Student: The target is a UpxY family transcription antiterminator from a Cloacimonadota bacterium, possibly just one domain.

Its sequence: MNSRDTLSREWYALYTKSHFERKVNDILSKKKITTFLPLRRGKARIAGSFRFTKVPLFRSYLFINISLNSQEYYNILDTTGVSYIVKKGNIPCPVSSEIIESLQNLVEKMSSEVSVITQIKRGERVRIIKGPLRGTIGEMLKVDNRKYKFVVNVGILGRSVEVLIPPEYVISI

The starting minibinder, 76 residues long: DEEEEEEKKEVLLAIRNDKRDLQRHYRSLKKQLEAVEASGSGSSSESEAEELKERMDNTKSFYNLFVQKQQEVQQQ

Predicted complex (target, then binder):
């Protein structure tokens, strides 16, 4: 076994050139790099009428799961459309697998119901126990007297993904 | 334990080799950037230079991650 494969795999975010998210995702997947490009259902105007299409949840971003070695770095760097790996300071900053799993559940089960906002929203840490998102971890916020939002915060991107969830569908953790 | 210390030495050697590979790659990108800037031809040259600078920044970021991991292993 190559000692380069002994370091644990972690998730990172890549920033891509505009409109290259799918191209980068496809190229990296062919190189056998594990990727996650979250898509949501959006509306687009085509030939004067609206139709639904899949669009990136976070424009210009996708996630990769890599082992830390120079070969994986070269595979990523040589991909047309990749701009940079998301960093804190000068060091790539991993994304927790919990966040990735929550995002996967949201886009798989609720792709037309989710909203993305460009801020972090703090709430009570909860697990969903009912409905299609059962098992998903995130935060619950009271918006007003009767409205509650379930939020997954993606800290390194300064973004949140939210969906309306009844408060009886969650438990505090 | 002698077996655990030998594994640590192997990990540190792999990290050192990876750092050396990234340094070599960084120098190669810098040489490419210098060549592009020396030719000085218009907007196409500016776009190519910007891409090379981005790749150099990415290489540097991974190098720093390897430095961090090396320090963590050494402190075990």
């Amino acid at each position: 076994m190559n000692s380069r494969d002994t370091l644990s795999r972690e998730w990172y975010a890549l920033y891509t050139k505009s409109h290259f998210e799918r191209k980068v995702n496809d190229i990296l997947s062919k190189k056998k790099i594990t990727t996650f490009l979250p898509l949501r259902r959006g509306k687009a105007r085509i030939a004067g009428s609206f139709r639904f299409t899949k669009v990136p949840l976070f424009r210009s971003y996708l996630f990769i799961n890599i082992s830390l070695n120079s070969q994986e770095y070269y595979n990523i760097l040589d991909t047309t459309g990749v701009s940079y790996i998301v960093k804190k300071g000068n060091i790539p900053c991993p994304v927790s697998s919990e966040i990735i799993e929550s995002l996967q559940n949201l886009v798989e089960k609720m792709s037309s119901e989710v909203s993305v906002i460009t801020q972090i929203k703090r709430g009570e840490r909860v697990r969903i126990i009912k409905g299609p998102l059962r098992g998903t971890i995130g935060e619950m916020l009271k918006v007003d007297n009767r409205k509650y939002k379930f939020v997954v915060n993606v800290g390194i991107l300064g973004r949140s993904v939210e969906v309306l969830i009844p408060p009886e569908y969650v438990i505090s953790i | 334990d002698e077996e655990e210390e030998e594994e640590k030495k192997e990990v540190l050697l792999a990290i050192r080799n990876d750092k050396r590979d990234l340094q070599r790659h960084y120098r190669s990108l810098k040489k490419q950037l210098e060549a592009v800037e020396a030719s000085g031809s218009g907007s196409s040259s500016e776009s190519e230079a910007e891409e090379l600078k981005e790749r150099m920044d990415n290489t540097k970021s991974f190098y720093n991650l390897f430095v961090q991991k090396q320090q963590e292993v050494q402190q075990q």

Where is the site?

Tutor: Two binder helices lie across target Leu68, Tyr73, Tyr74, Ile91 and Pro92, with charged residues such as Arg4, Glu10, Lys17, Asp78 and Lys87 around them. All structures and binding effects here are model predictions, so experiments might disagree.

Student: What do A14Y, H25R and E54L do together?

Tutor: Predicted affinity rises, and this mutant becomes the template. Binder Tyr14 reaches target Ser3 and Arg4, where alanine had no steady contact. Arg25 keeps histidine's packing against target Tyr74 and adds a salt bridge to Asp78. Leu54 trades a salt bridge with target Lys17 for packing on Ser83 and Tyr84. Any of the three could be responsible.

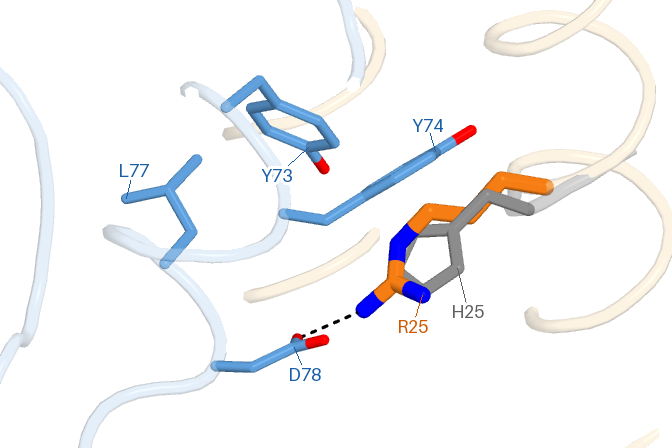
H25R beside target Tyr73, Tyr74, Leu77 and Asp78, with the old side chain gray, the new one orange and target residues blue. Only one of the repeated predictions is pictured each time, with dashes for its possible hydrogen bonds; the text goes by what most predictions agree on, which may be fewer bonds.

Student: What about V11L, D18E and S61D?

Tutor: Predicted binding is much weaker, with no reliable placement of the binder. In the template, Val11 touches target Leu7, Asp18 bonds to Arg4 and Ser70, and Ser61 rests against Lys87 and Pro92. The cause is unresolved.

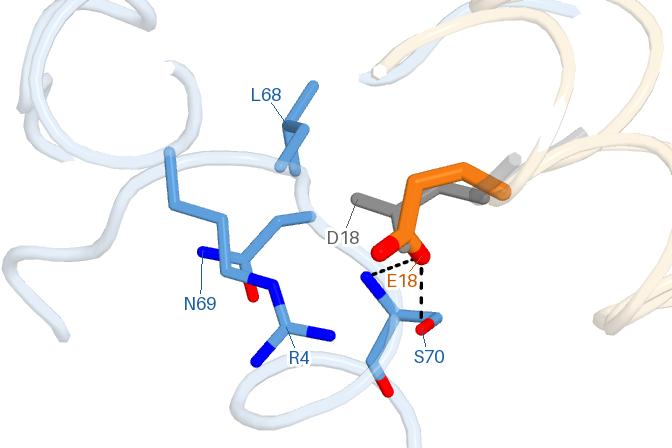
D18E near target Arg4 and Ser70.

Student: And N17K with S61D?

Tutor: Predicted affinity falls sharply, and the pose is again uncertain. Binder Asn17 has no steady target contact, so suspicion rests on the shared S61D.

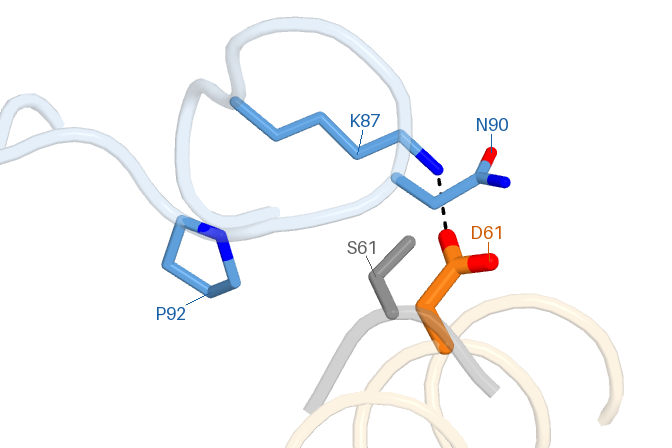
S61D near target Lys87, Asn90 and Pro92.

Student: S61D alone?

Tutor: It is predicted to diminish binding greatly, so it could account for both previous losses. Despite the nearby target Lys87, a carboxylate against Pro92 probably gives up too much contact with water.

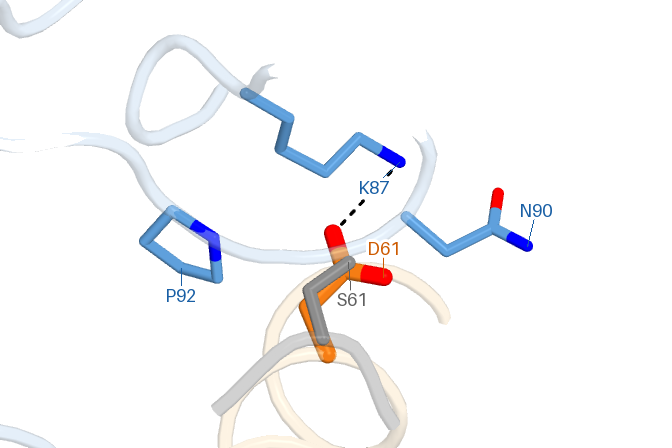
S61D with target Lys87, Asn90 and Pro92.

Student: How do D21N, F66T and K69H fare?

Tutor: The predicted effect is strongly negative, leaving no dependable pose. Binder Asp21 hydrogen-bonds with target Ser70 and Tyr74, Phe66 covers Leu68 and Asn69, and Lys69 pairs with Glu10. Lost bulk or lost charge could explain it.

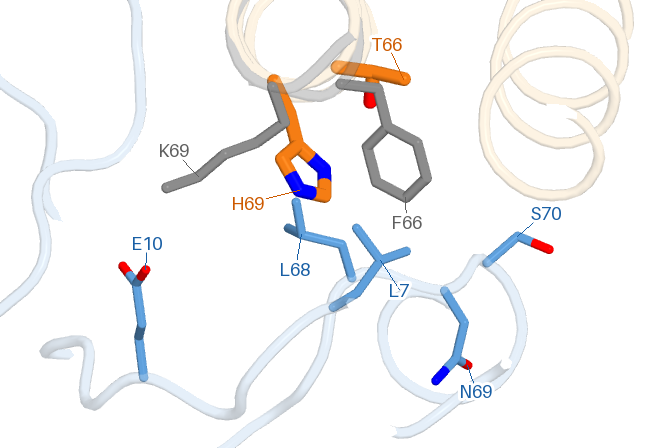
K69H and F66T, laid onto the earlier pose, near target Glu10, Leu68 and Asn69.

Student: L54Y with K69R?

Tutor: Predicted binding is far weaker, and the binder's position is unclear. Tyrosine may crowd target Ser83 and Tyr84, where Leu54 sits. Arginine keeps the charge of Lys69 but may fit Glu10 and Leu68 less well.

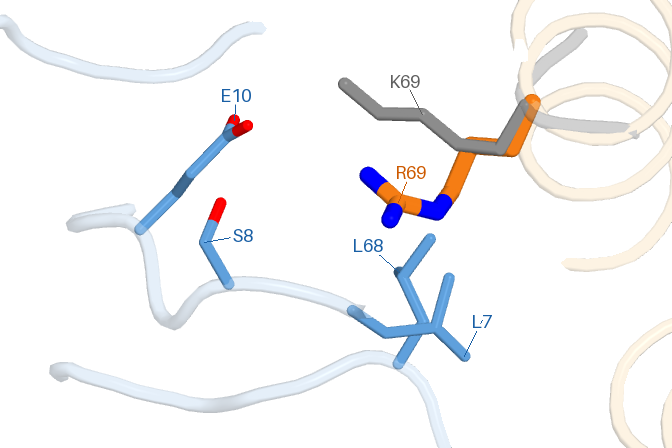
K69R, laid onto the earlier pose, near target Glu10 and Leu68.

Student: What does V11E do?

Tutor: Predicted affinity falls steeply, and no convincing complex forms. Binder Val11, on the first helix, nestles against target Leu7, a nonpolar neighbor that presumably suits a charge poorly.

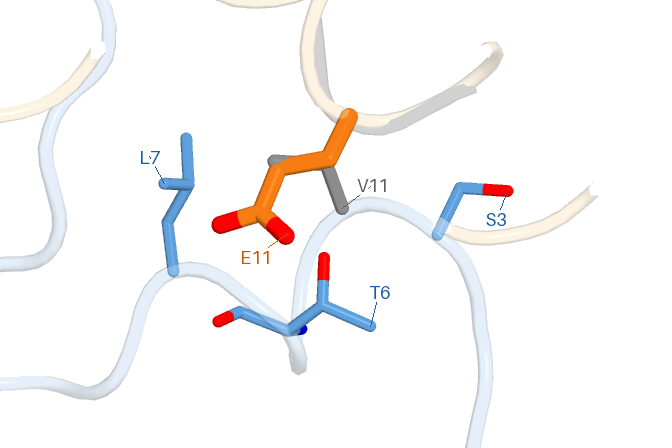
V11E, laid onto the earlier pose, near target Ser3, Thr6 and Leu7.

Student: E10L and D57E?

Tutor: They are predicted to diminish binding severely, with the pose in doubt. Binder Glu10 only grazes target Ser3, while Asp57 forms a salt bridge with Lys87. A longer acid might misalign that pair, but the contacts don't readily explain so large a loss.

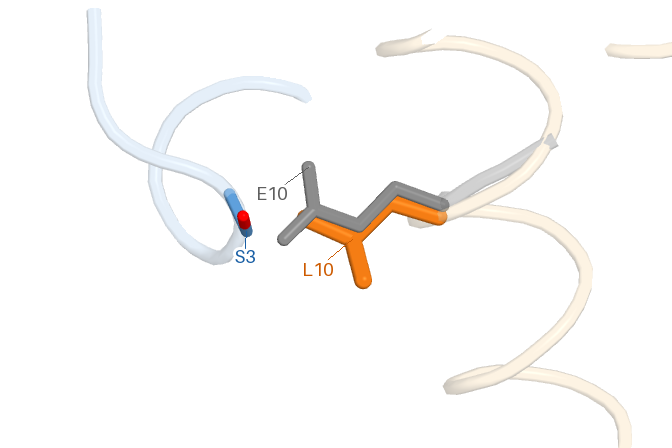
E10L, laid onto the earlier pose, near target Ser3.

Student: How about L22K, L65M and F66L?

Tutor: The predicted effect is heavily negative, without a trustworthy pose. Binder Leu22 lies against target Tyr73 and Tyr74, Leu65 against Leu68, Ile91 and Pro92, and Phe66 against Leu68 and Asn69. Burying a charge at 22 is a plausible cause, though three nonpolar contacts change at once.

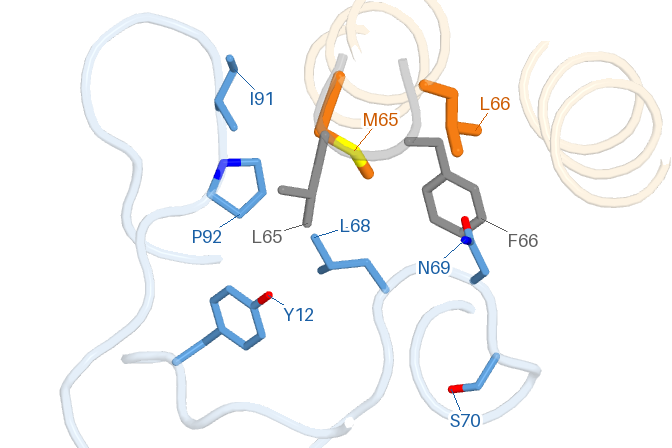
L65M and F66L near target Leu68, Ile91 and Pro92.

Student: D18T with S61F?

Tutor: Predicted binding is much weaker, and no pose is secure. Threonine cannot reproduce the salt bridge from binder Asp18 to target Arg4 and may miss Ser70, while phenylalanine may be too large beside Pro92.

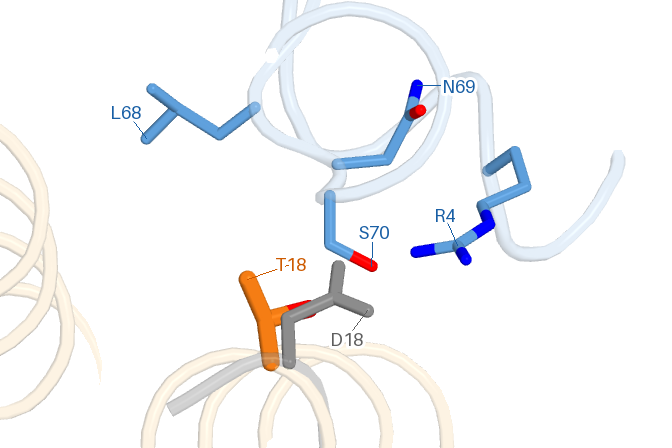
D18T, laid onto the earlier pose, near target Arg4 and Ser70.

Student: And L65W?

Tutor: Predicted affinity falls, and the placement becomes uncertain. Binder Leu65, on the second helix, fits among target Leu68, Ile91 and Pro92. Tryptophan is also hydrophobic, but its rings probably need more room.

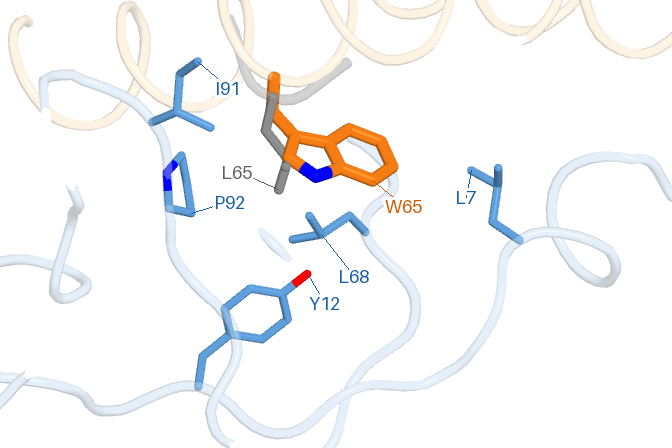
L65W among target Tyr12, Leu68, Ile91 and Pro92.

Student: E10F with F66E?

Tutor: The predicted effect is strongly negative, with no reliable complex. Binder Glu10 merely brushes target Ser3, whereas Phe66 covers Leu68. An acid against that leucine seems the likelier problem, though neither edit is isolated.

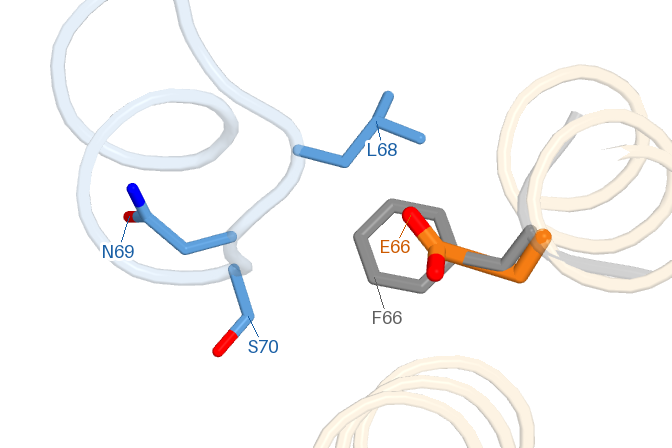
F66E, laid onto the earlier pose, near target Leu68 and Asn69.

Student: What happens with R25A?

Tutor: It is predicted to diminish binding greatly, leaving the pose unsettled. Alanine is too short to lie along target Tyr74 and has no charge for Asp78. Binder Arg25 does both, and either role may matter.

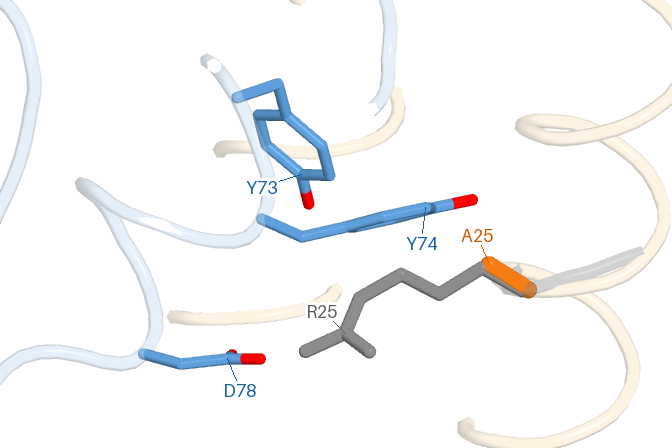
R25A, laid onto the earlier pose, near target Tyr74 and Asp78.

Student: And L65I?

Tutor: Predicted affinity falls a long way, and no dependable pose emerges. Isoleucine matches leucine in size but branches nearer the backbone. Taken with L65W, this suggests that target Leu68, Ile91 and Pro92 select for shape as well as hydrophobicity.

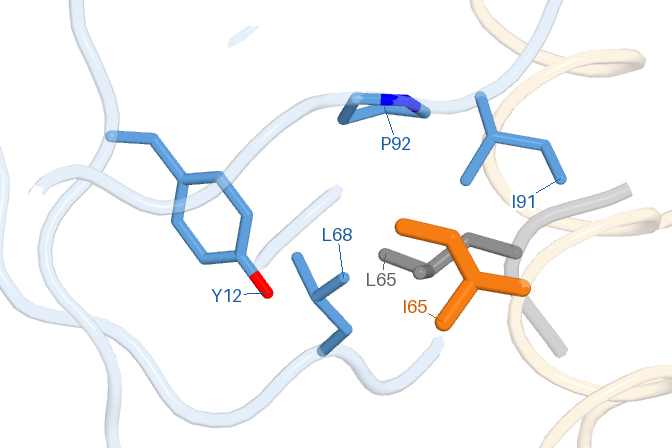
L65I among target Tyr12, Leu68, Ile91 and Pro92.

Student: What about D18N?

Tutor: Predicted binding is much stronger, making this the new template. Binder Asn18 loses the salt bridge to target Arg4 but keeps its hydrogen bonds to the side chain and backbone of Ser70. Arg4 leaves binder Tyr14 and engages binder Glu7 and Glu10. A neutral amide may be easier to bury here, while freeing Arg4 for other partners.

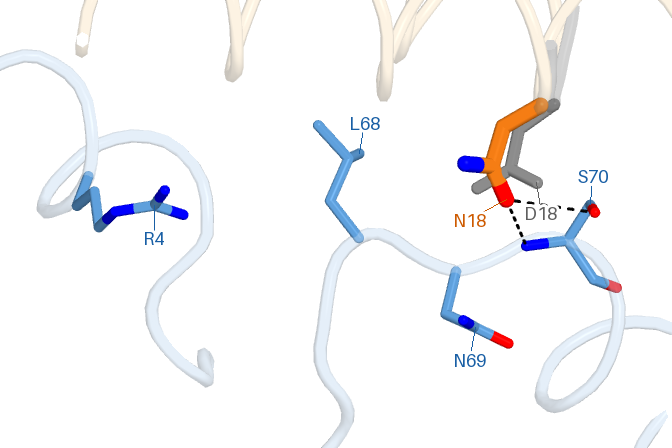
D18N near target Arg4, Asn69 and Ser70.

Student: Q76N?

Tutor: Predicted affinity is essentially unchanged, so the template keeps Gln76. That terminal glutamine hydrogen-bonds to target Ser3 and Thr6, while the shorter asparagine only skims Met1. Those bonds apparently contribute little.

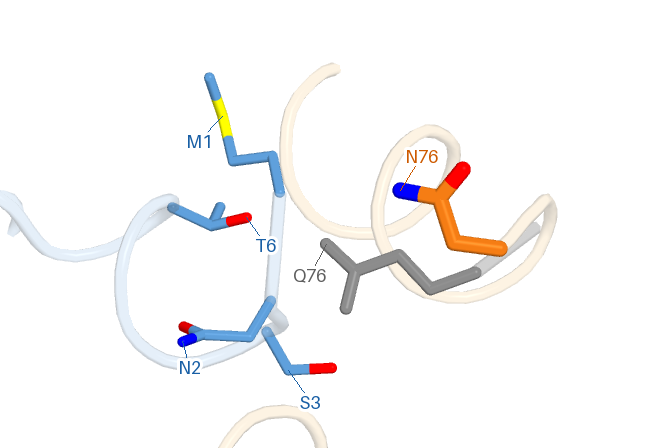
Q76N near target Met1, Ser3 and Thr6.

Student: N58G with F66L?

Tutor: The pair is predicted to boost binding and joins the template. Binder Asn58 packs against target Leu77 and Tyr84 and bonds to the Ser83 backbone, whereas glycine hardly reaches Leu77. Leu66 keeps target Leu68 but gives up Asn69 and Tyr73.

Other contacts shift: binder Ile15 moves from target Leu68 to Leu7, and binder Glu51 pairs with Lys17. Smaller residues may let the helices settle differently, though neither edit can be credited alone. F66L also appeared in an earlier losing mutant, so its effect should be read in context.

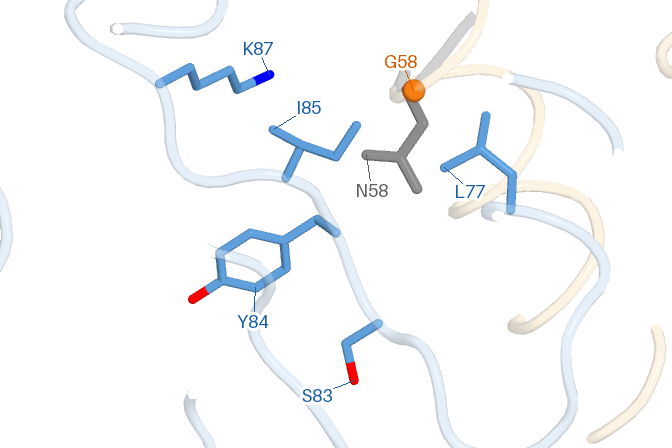
N58G near target Leu77, Ser83 and Tyr84.

Student: And G58P?

Tutor: The predicted effect is strongly negative. Binder Pro58 packs against target Leu77 and gains a backbone hydrogen bond to Tyr73, but the Ile15 contact with target Leu7 and the Glu51 bridge to Lys17 disappear. Proline probably distorts the second helix.

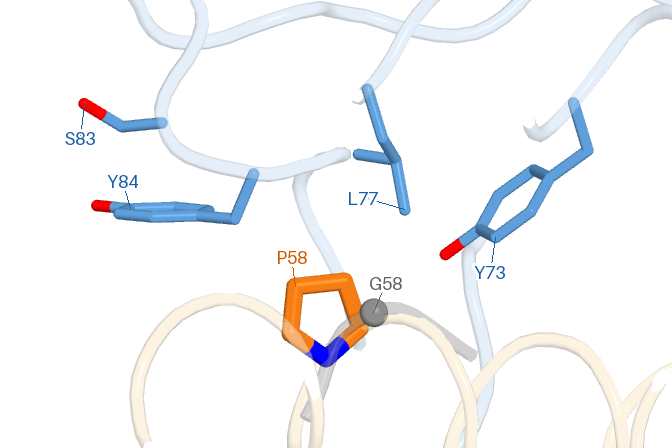
G58P near target Tyr73 and Leu77.

Student: Which design is best overall?

Tutor: The template carrying A14Y, D18N, H25R, E54L, N58G and F66L. Its interface is confidently modelled, and its predicted binding is far stronger than the starting design's.

Its sequence: DEEEEEEKKEVLLYIRNNKRDLQRRYRSLKKQLEAVEASGSGSSSESEAEELKLRMDGTKSFYNLLVQKQQEVQQQ

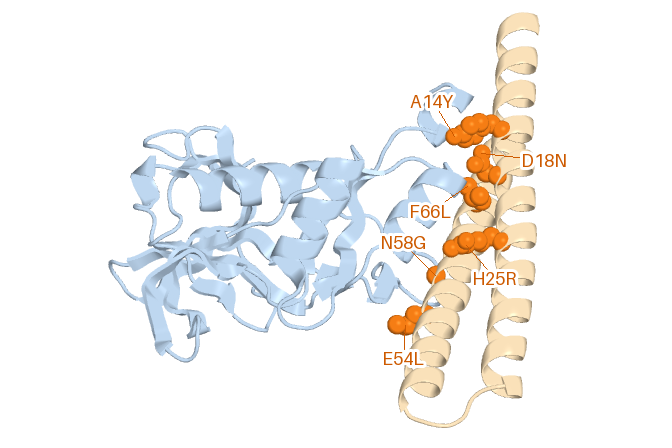
The final complex, with the target pale blue, the binder pale orange and side chains that differ from the start as orange spheres.

Student: So what does this target want from a binder?

Tutor: The predictions favor a closely fitted nonpolar center: binder Leu65 against target Leu68, Ile91 and Pro92, supported by Phe62 and Leu66 on Leu68, with Val11 on Leu7 and Leu22 on Tyr74. They favor a neutral amide at 18 for target Ser70, arginine at 25 for Tyr74 and Asp78, and a small, uncharged serine at 61.

Tyr14, Leu54 and Gly58 arrive only alongside other edits, so their value is less certain, and Leu54 has no steady contact in the final pose. Salt bridges from binder Glu10, Glu51, Asp57 and Lys69 to target Arg4, Lys17, Lys87 and Glu10, respectively, ring the interface, though none is tested alone.

The predictions argue against acids at 11 and 61, alanine at 25, tryptophan or isoleucine at 65, and proline at 58.